Client: A methionine on one of the target's helices sits amid several nonpolar side chains of my minibinder. The target is NosA, a type III export apparatus protein from Vibrionaceae, or possibly one domain of it.

Target sequence: MLDQMMKSLAVTLGVEDFIASNNGSYDIEVDQMSLTIRKQSSWLVWETVLPFQFEQHLNYQQEQALKHCMQLSLKTLRNAQSTLTVDHNNQLMVQGKMSMVNAAQEEFYSQLSQHVNLVAQFSDLLEHQSVNHSVNHRVWIP

Starting binder, the first parent sequence: SSNPNETLPEVFLRLWQEIMAEIIEALRNGDKEIQEDLSLILTHLMDSLKEVAETSGLRKDIYDFIKDVLDKVELPSKKEHKERAEKEFGN

The predicted pose of the binder on its target:
């Protein structure tokens, strides 16, 4: 049950219980990253929309950075179930999932931790070495 | 080279096609360990793309392309990977 897994997650993180939306999904924030967690059929699904706005089209450097993120996503799939994709609003997002059949809380925590790390790496690569603040992206473990 | 009329989903599809072509070439030239690693990676990618194709409109043709790659590659555990994919896509 997603509610029980989210309650256990809050205990592990040492925070107050997360509150579900009316549709049963959870919108949480981890290290300033938005994370939506929901049940879909027999899957537990988690998503982060990346805060990158590409103008009307990508320039060459942006395309190469995106390709690198996609390649990195492939290299991490041995351990992580999160991958880079495009949502229905044409925004980049990182989406992961696991089967709820025999789901282990430890695996759920591990997958979310790896998801956060991957989002941070994509943010660094897509960067938005914009200007004044792209010095050090830290990898956070929830 | 970039195309100013391409949308983000179109760029994403084109880049996946480039990456998959590179993976196919690596499979043909790689050793057994590389082939086993790529089989696992492609299976996980299929699982991830199925969810997106069903819910967000990411291109079915990326899914179909990856499925074609897996069907054509002779891997030691091809039966096991196929059974896992059917289990995860079925319900």
């Amino acid at each position: 049950m997603l509610d029980q897994m989210m309650k256990s997650l809050a205990v592990t993180l040492g925070v107050e219980d997360f509150i579900a939306s009316n549709n049963g999904s959870y919108d949480i924030e981890v290290d300033q990253m938005s994370l939506t967690i929901r049940k879909q059929s027999s899957w537990l699904v988690w998503e982060t929309v990346l805060p990158f706005q590409f103008e009307q089209h990508l320039n060459y450097q942006q395309e190469q950075a995106l390709k690198h993120c996609m390649q990195l996503s492939l290299k991490t799939l041995r351990n992580a179930q999160s991958t880079l994709t495009v949502d229905h609003n044409n925004q980049l997002m990182v989406q992961g999932k696991m089967s709820m059949v025999n789901a282990a809380q430890e695996e759920f925590y591990s997958q979310l931790s790896q998801h956060v790390n991957l989002v941070a790496q994509f943010s660094d690569l897509l960067e938005h070495q914009s200007v004044n603040h792209s010095v050090n992206h830290r990898v956070w473990i929830p | 080279s970039s195309n100013p009329n391409e949308t983000l989903p179109e760029v994403f599809l084109r880049l996946w096609q480039e990456i998959m072509a590179e993976i196919i070439e690596a499979l043909r030239n790689g050793d057994k360990e590389i082939q086993e690693d790529l089989s696992l990676i492609l299976t996980h990618l299929m699982d991830s793309l199925k969810e997106v194709a069903e819910t967000s409109g990411l291109r079915k043709d990326i899914y179909d392309f990856i499925k074609d790659v897996l069907d054509k590659v002779e891997l030691p555990s091809k039966k096991e990977h196929k059974e896992r994919a059917e289990k995860e896509f079925g319900n």

Consultant: That is the target's Met70, touched by Phe12, Leu15, Trp16 and Ile19 of the binder's first helix. All structures and effects on binding here come from prediction, not laboratory measurement.

Client: What does the mutation F12R do to complex formation?

Consultant: It is predicted to disfavour it, so the parent sequence stays. Phe12 rests against the target's Leu66, Met70, Leu84, Thr85, Val86 and Leu92. Arginine keeps only Met70 and Thr85, probably because a long, charged chain suits this largely nonpolar patch poorly.

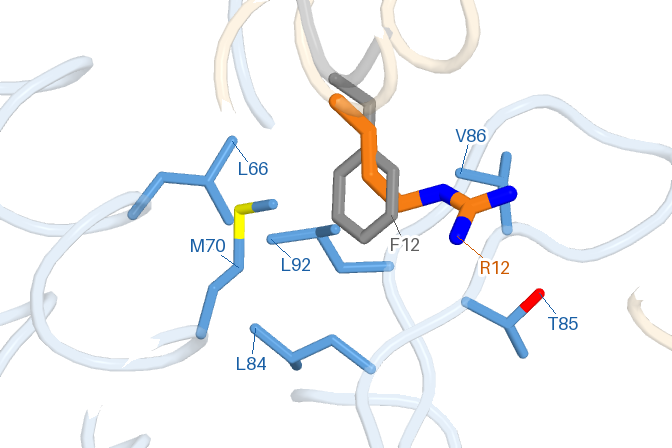
F12R by the target's Leu66, Met70 and Val86, with the old side chain gray, the new one orange and target residues blue. Here and below, any dashes link polar atoms that lie close in one sampled model; the description keeps to bonds found in a majority of the models.

Client: Does S2N weaken binding?

Consultant: No, predicted binding looks unaffected, and Ser2 stays. This loop serine grazes the target's Leu58 and Glu63, while asparagine finds no lasting contact. The binder's Pro4 also leaves the target's His57, at no evident cost.

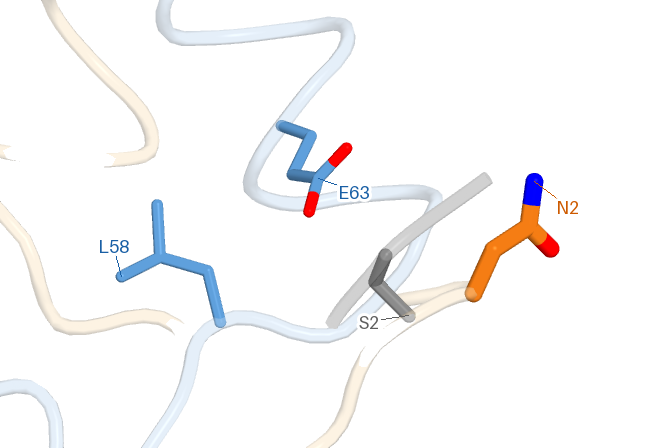
S2N near the target's Leu58 and Glu63.

Client: Does I19Y disrupt association?

Consultant: Yes, modelled association suffers, so Ile19 stays. Isoleucine lies against the target's Lys67, Met70 and Gln71; tyrosine trades Lys67 for Leu74. The binder's Leu15 and Glu18 lose Lys67 too, suggesting that the bulky ring unsettles its neighbours, despite new contacts elsewhere.

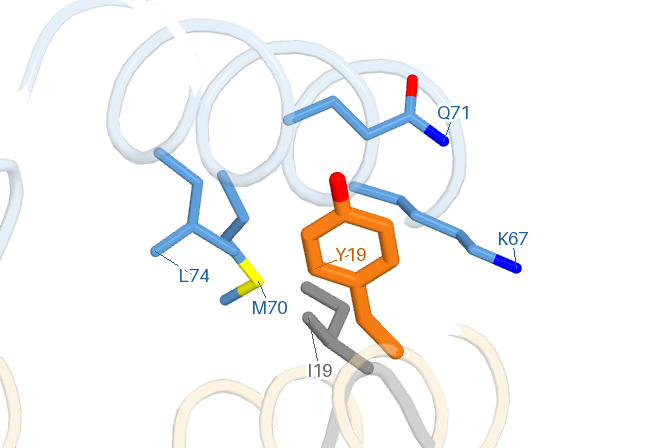
I19Y with the target's Lys67, Met70, Gln71 and Leu74.

Client: What is the outlook for P9D?

Consultant: Complex formation is predicted to be much the same, and Pro9 remains. Proline leans on the target's Asn90, whereas aspartate hydrogen-bonds to it through its own backbone, apparently an even exchange.

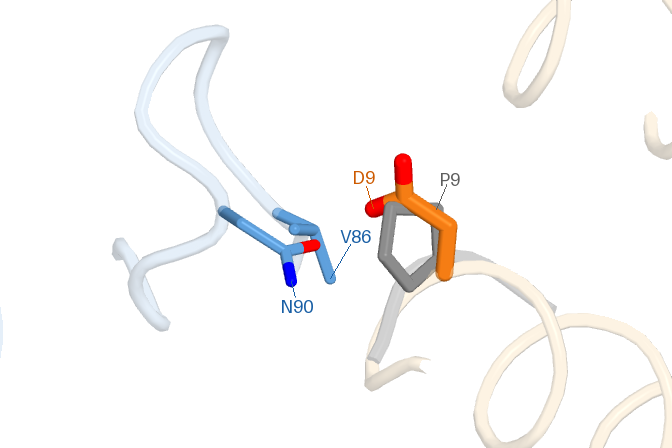
P9D beside the target's Val86 and Asn90.

Client: Does N91K weaken binding?

Consultant: No, computed binding hardly moves, so it is not kept. Neither asparagine nor lysine at the binder's far end engages the target steadily.

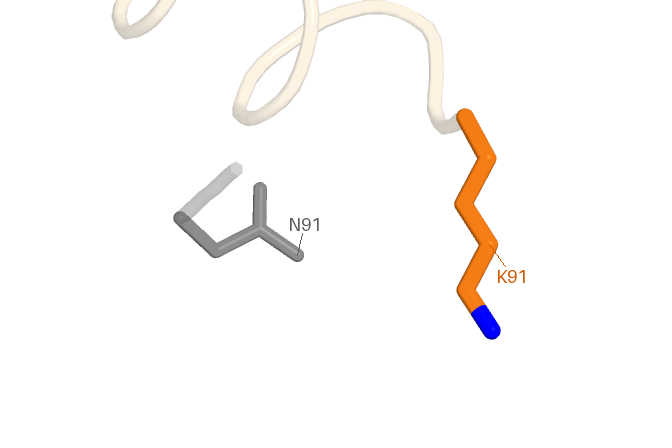
N91K, with the old binder overlaid on the new pose and no target residue close enough to draw.

Client: Does L8Q disrupt association?

Consultant: No, association is expected to hold about level, and Leu8 remains. Leucine nestles among the target's Phe54, Leu58, Val86 and Leu92. Glutamine keeps Phe54 and turns to Glu55 and Gln56, so more polar neighbours may compensate for the lost nonpolar ones.

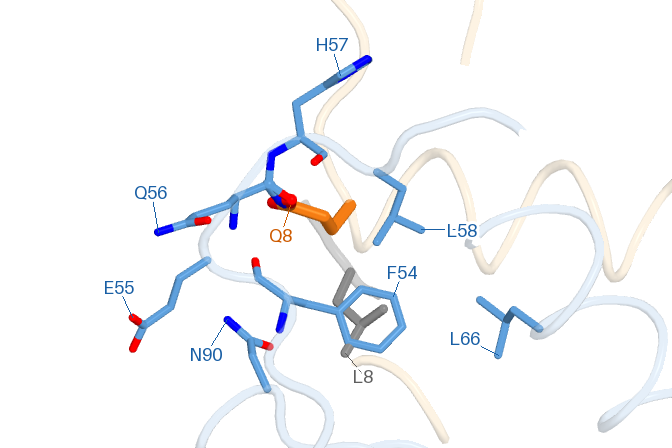
L8Q with the target's Phe54, Glu55, Gln56 and Leu58.

Client: How does S2E affect complex formation?

Consultant: The prediction is essentially unchanged, so Ser2 stays again. Glutamate, like asparagine, gives up the faint touch on the target's Leu58 and Glu63, which seems to matter little.

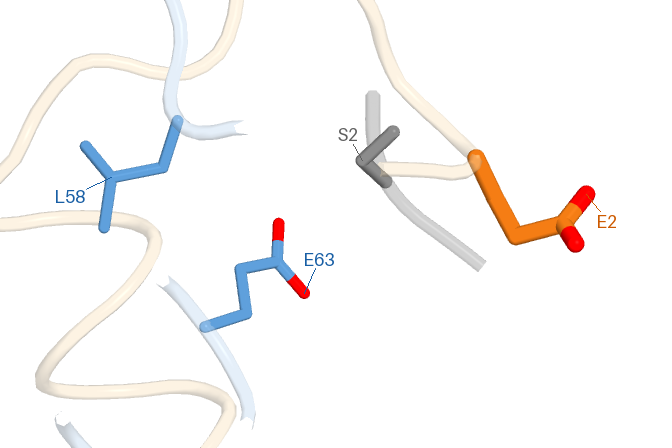
S2E near the target's Leu58 and Glu63.

Client: Does I23V weaken binding?

Consultant: No, it is predicted to strengthen it, and this design becomes the parent sequence. Ile23 only brushes the target's Leu74, and valine has no steady contact. However, the binder's His44 gains a hydrogen bond to the backbone of the target's Leu77. Perhaps the smaller side chain lets the second helix settle.

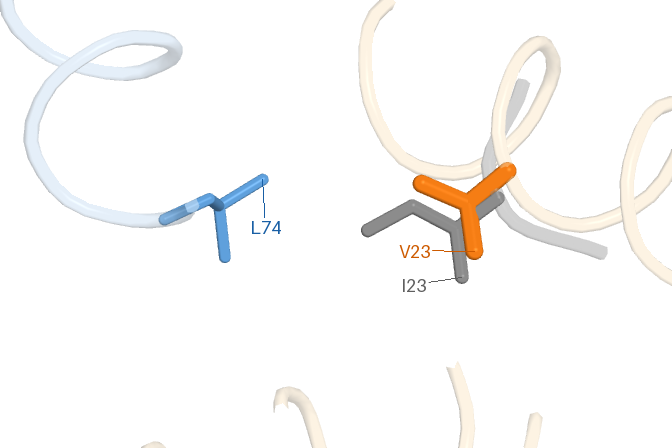
I23V near the target's Leu74.

Client: Does F12K disrupt association?

Consultant: Yes, severely in the prediction, so Phe12 stays. With lysine replacing the ring, no reliable bound arrangement emerges. As with arginine, the likely problem is burying a charge near the target's Met70 and Val86.

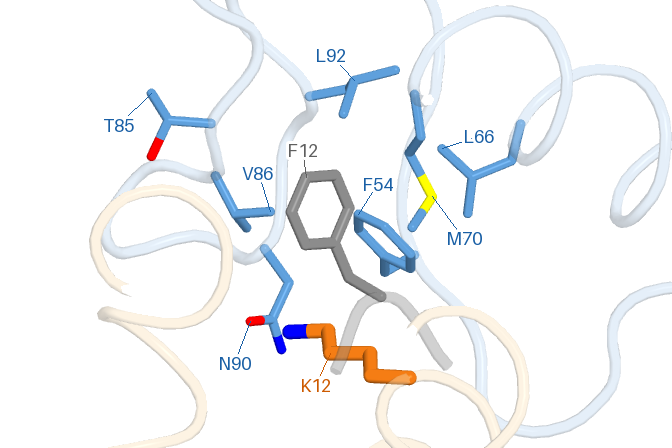
F12K with the target's Leu66, Met70, Val86 and Leu92.

Client: What does E18A do to complex formation?

Consultant: It is predicted to disfavour it, and Glu18 is retained. This first-helix glutamate forms a salt bridge with the target's Lys67. Alanine has neither the charge nor the reach to replace it, which probably explains the decline.

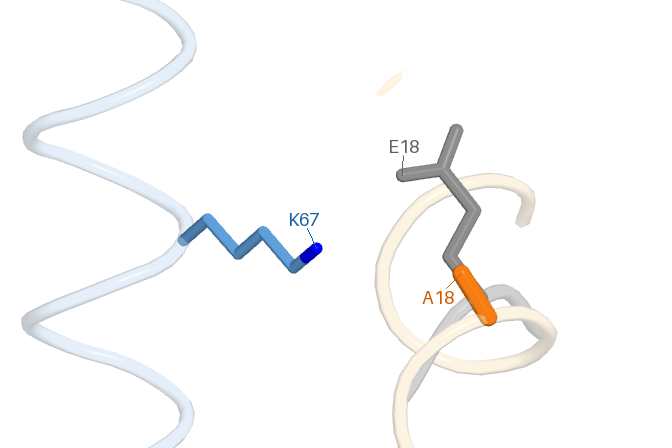
E18A beside the target's Lys67.

Client: Does T55L weaken binding?

Consultant: Yes, in the model it does, so Thr55 stays. Its backbone, in the second helix, hydrogen-bonds to the target's His88, while leucine holds no contact. The binder's His44 also loses its bond to the target's Leu77, and other packing changes, hinting at a wider disturbance.

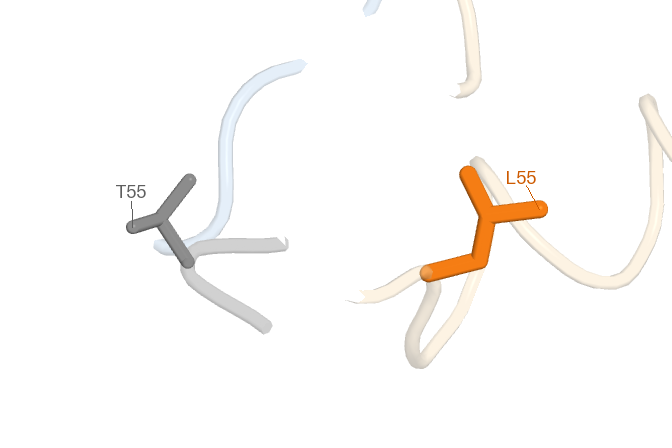
T55L, with the old binder overlaid on the new pose and no target residue close enough to draw.

Client: Does E51L disrupt association?

Consultant: No, association is predicted to be promoted, and Leu51 joins Val23 in the parent sequence. Glutamate here lies against the target's Trp43; leucine touches both Trp43 and Lys97, plausibly a better match for the ring and lysine's hydrocarbon stem. Along the same helix, His44 and Ser48 gain contacts with the target's Gln81 and Thr83, though Asp47 loses a hydrogen bond to Lys97.

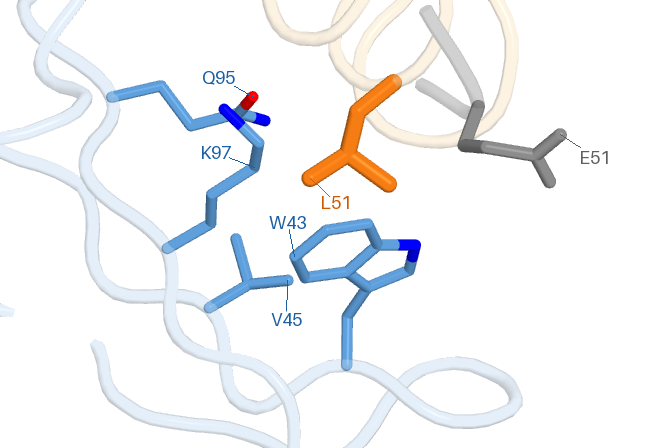
E51L with the target's Trp43 and Lys97.

Client: What is the outlook for F12H?

Consultant: Complex formation is predicted to be favoured, so His12 is carried forward. Histidine keeps the target's Met70, Thr85 and Val86 but releases Leu66, Leu84 and Leu92. The binder's Glu6 and Leu8 gain backbone hydrogen bonds to the target's His57 and Gln56, while the recent Gln81 and Thr83 contacts disappear. A compact, mostly uncharged ring may fit where arginine and lysine do not, but its own contacts don't explain why it beats phenylalanine.

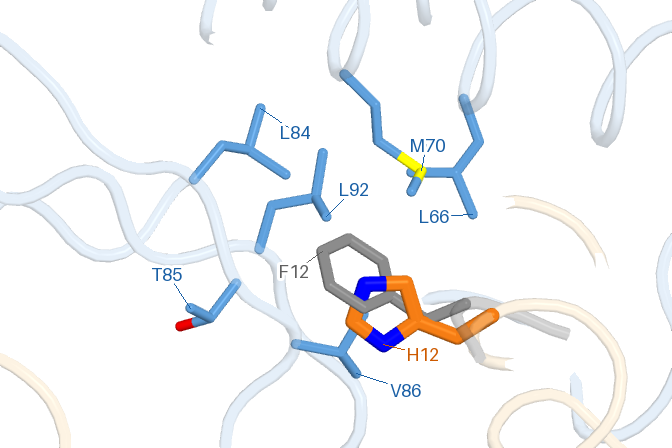
F12H with the target's Met70, Leu84, Thr85 and Val86.

Client: Does K87E weaken binding?

Consultant: No, expected binding is about the same, and Lys87 stays. Neither side chain at this fourth-helix position has a stable partner on the target.

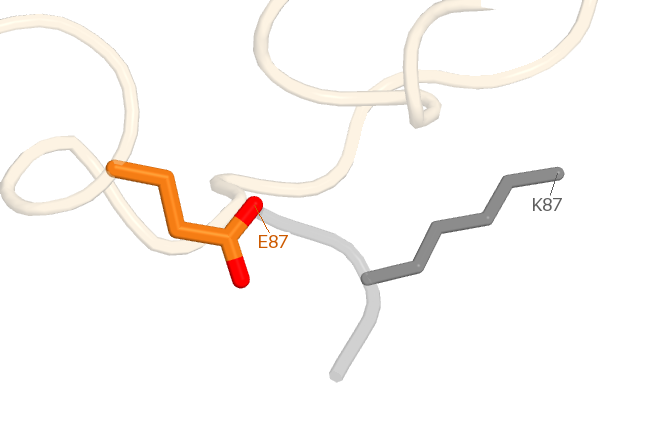
K87E, with the old binder overlaid on the new pose and no target residue close enough to draw.

Client: Does S39D disrupt association?

Consultant: No, computed association improves, and Asp39 enters the parent sequence. Neither residue at this second-helix position holds the target, but the binder shifts. Its His12 now hydrogen-bonds to the backbone of the target's Leu84, and its Leu8 and Pro9 reach Leu92 and Val86. The Gln56 bond and the packing against the target's Arg78 are lost. The benefit seems indirect, and the contacts don't reveal what drives the shift.

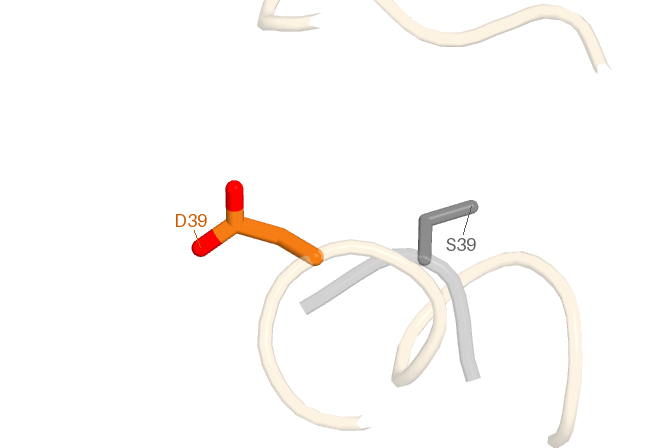
S39D, with the old binder overlaid on the new pose and no target residue close enough to draw.

Client: How does P4G affect complex formation?

Consultant: It is predicted to leave it much as it is, so Pro4 remains. Both loop residues hydrogen-bond to the target's His57 through their backbone, which presumably makes the side chain dispensable.

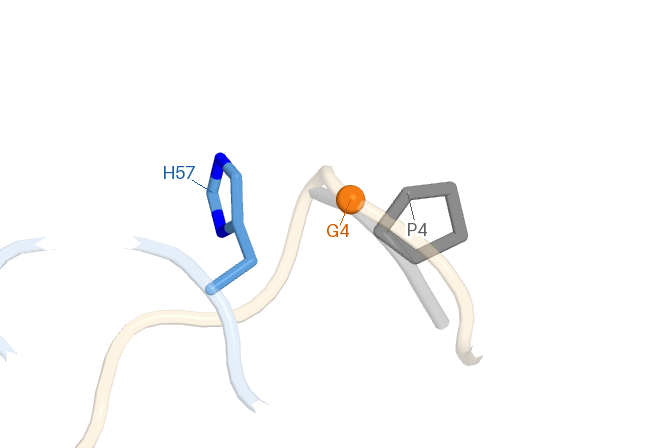
P4G beside the target's His57.

Client: Which design comes out best?

Consultant: The one carrying I23V, E51L, F12H and S39D, predicted to be far better than the start, with a confidently modelled interface.

Final sequence: SSNPNETLPEVHLRLWQEIMAEVIEALRNGDKEIQEDLDLILTHLMDSLKLVAETSGLRKDIYDFIKDVLDKVELPSKKEHKERAEKEFGN

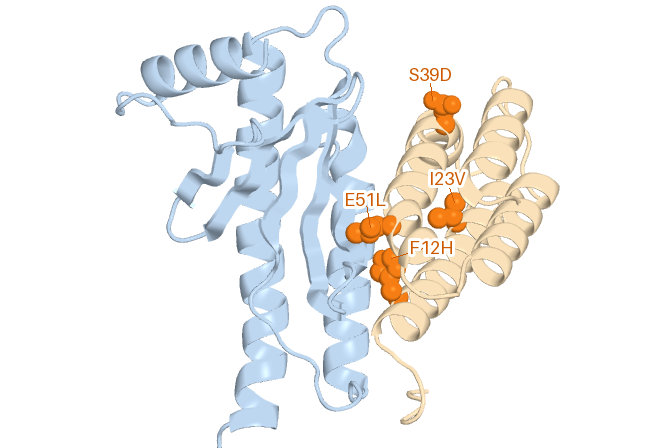
The final complex, with the target pale blue, the binder pale orange and the mutated side chains as orange spheres.

Client: So what does this target want from a binder?

Consultant: The predictions favour nonpolar cover for the target's Met70 and Leu74, supplied by Leu15, Trp16 and Ile19, and a compact ring at binder position 12, with histidine best among those tried. They also favour an acid at 18 facing the target's Lys67. The binder's Arg14, Glu22, Asp37 and Asp47 form further salt bridges with the target's Glu63, Lys67, Arg78 and Lys97, though these are untested individually.

On the second helix, His44 and Ser48 hydrogen-bond to the target's Thr83 in the final model. Threonine is preferred to leucine at 55, and leucine to glutamate at 51, although Leu51 ends up against the target's Asp87. Valine at 23 and aspartate at 39 appear to help indirectly, while positions 2, 4, 8, 9, 87 and 91 tolerate the mutations tried. Above all, the predictions argue against long, positively charged side chains at 12, and also against tyrosine's bulk at 19 and losing the acid at 18.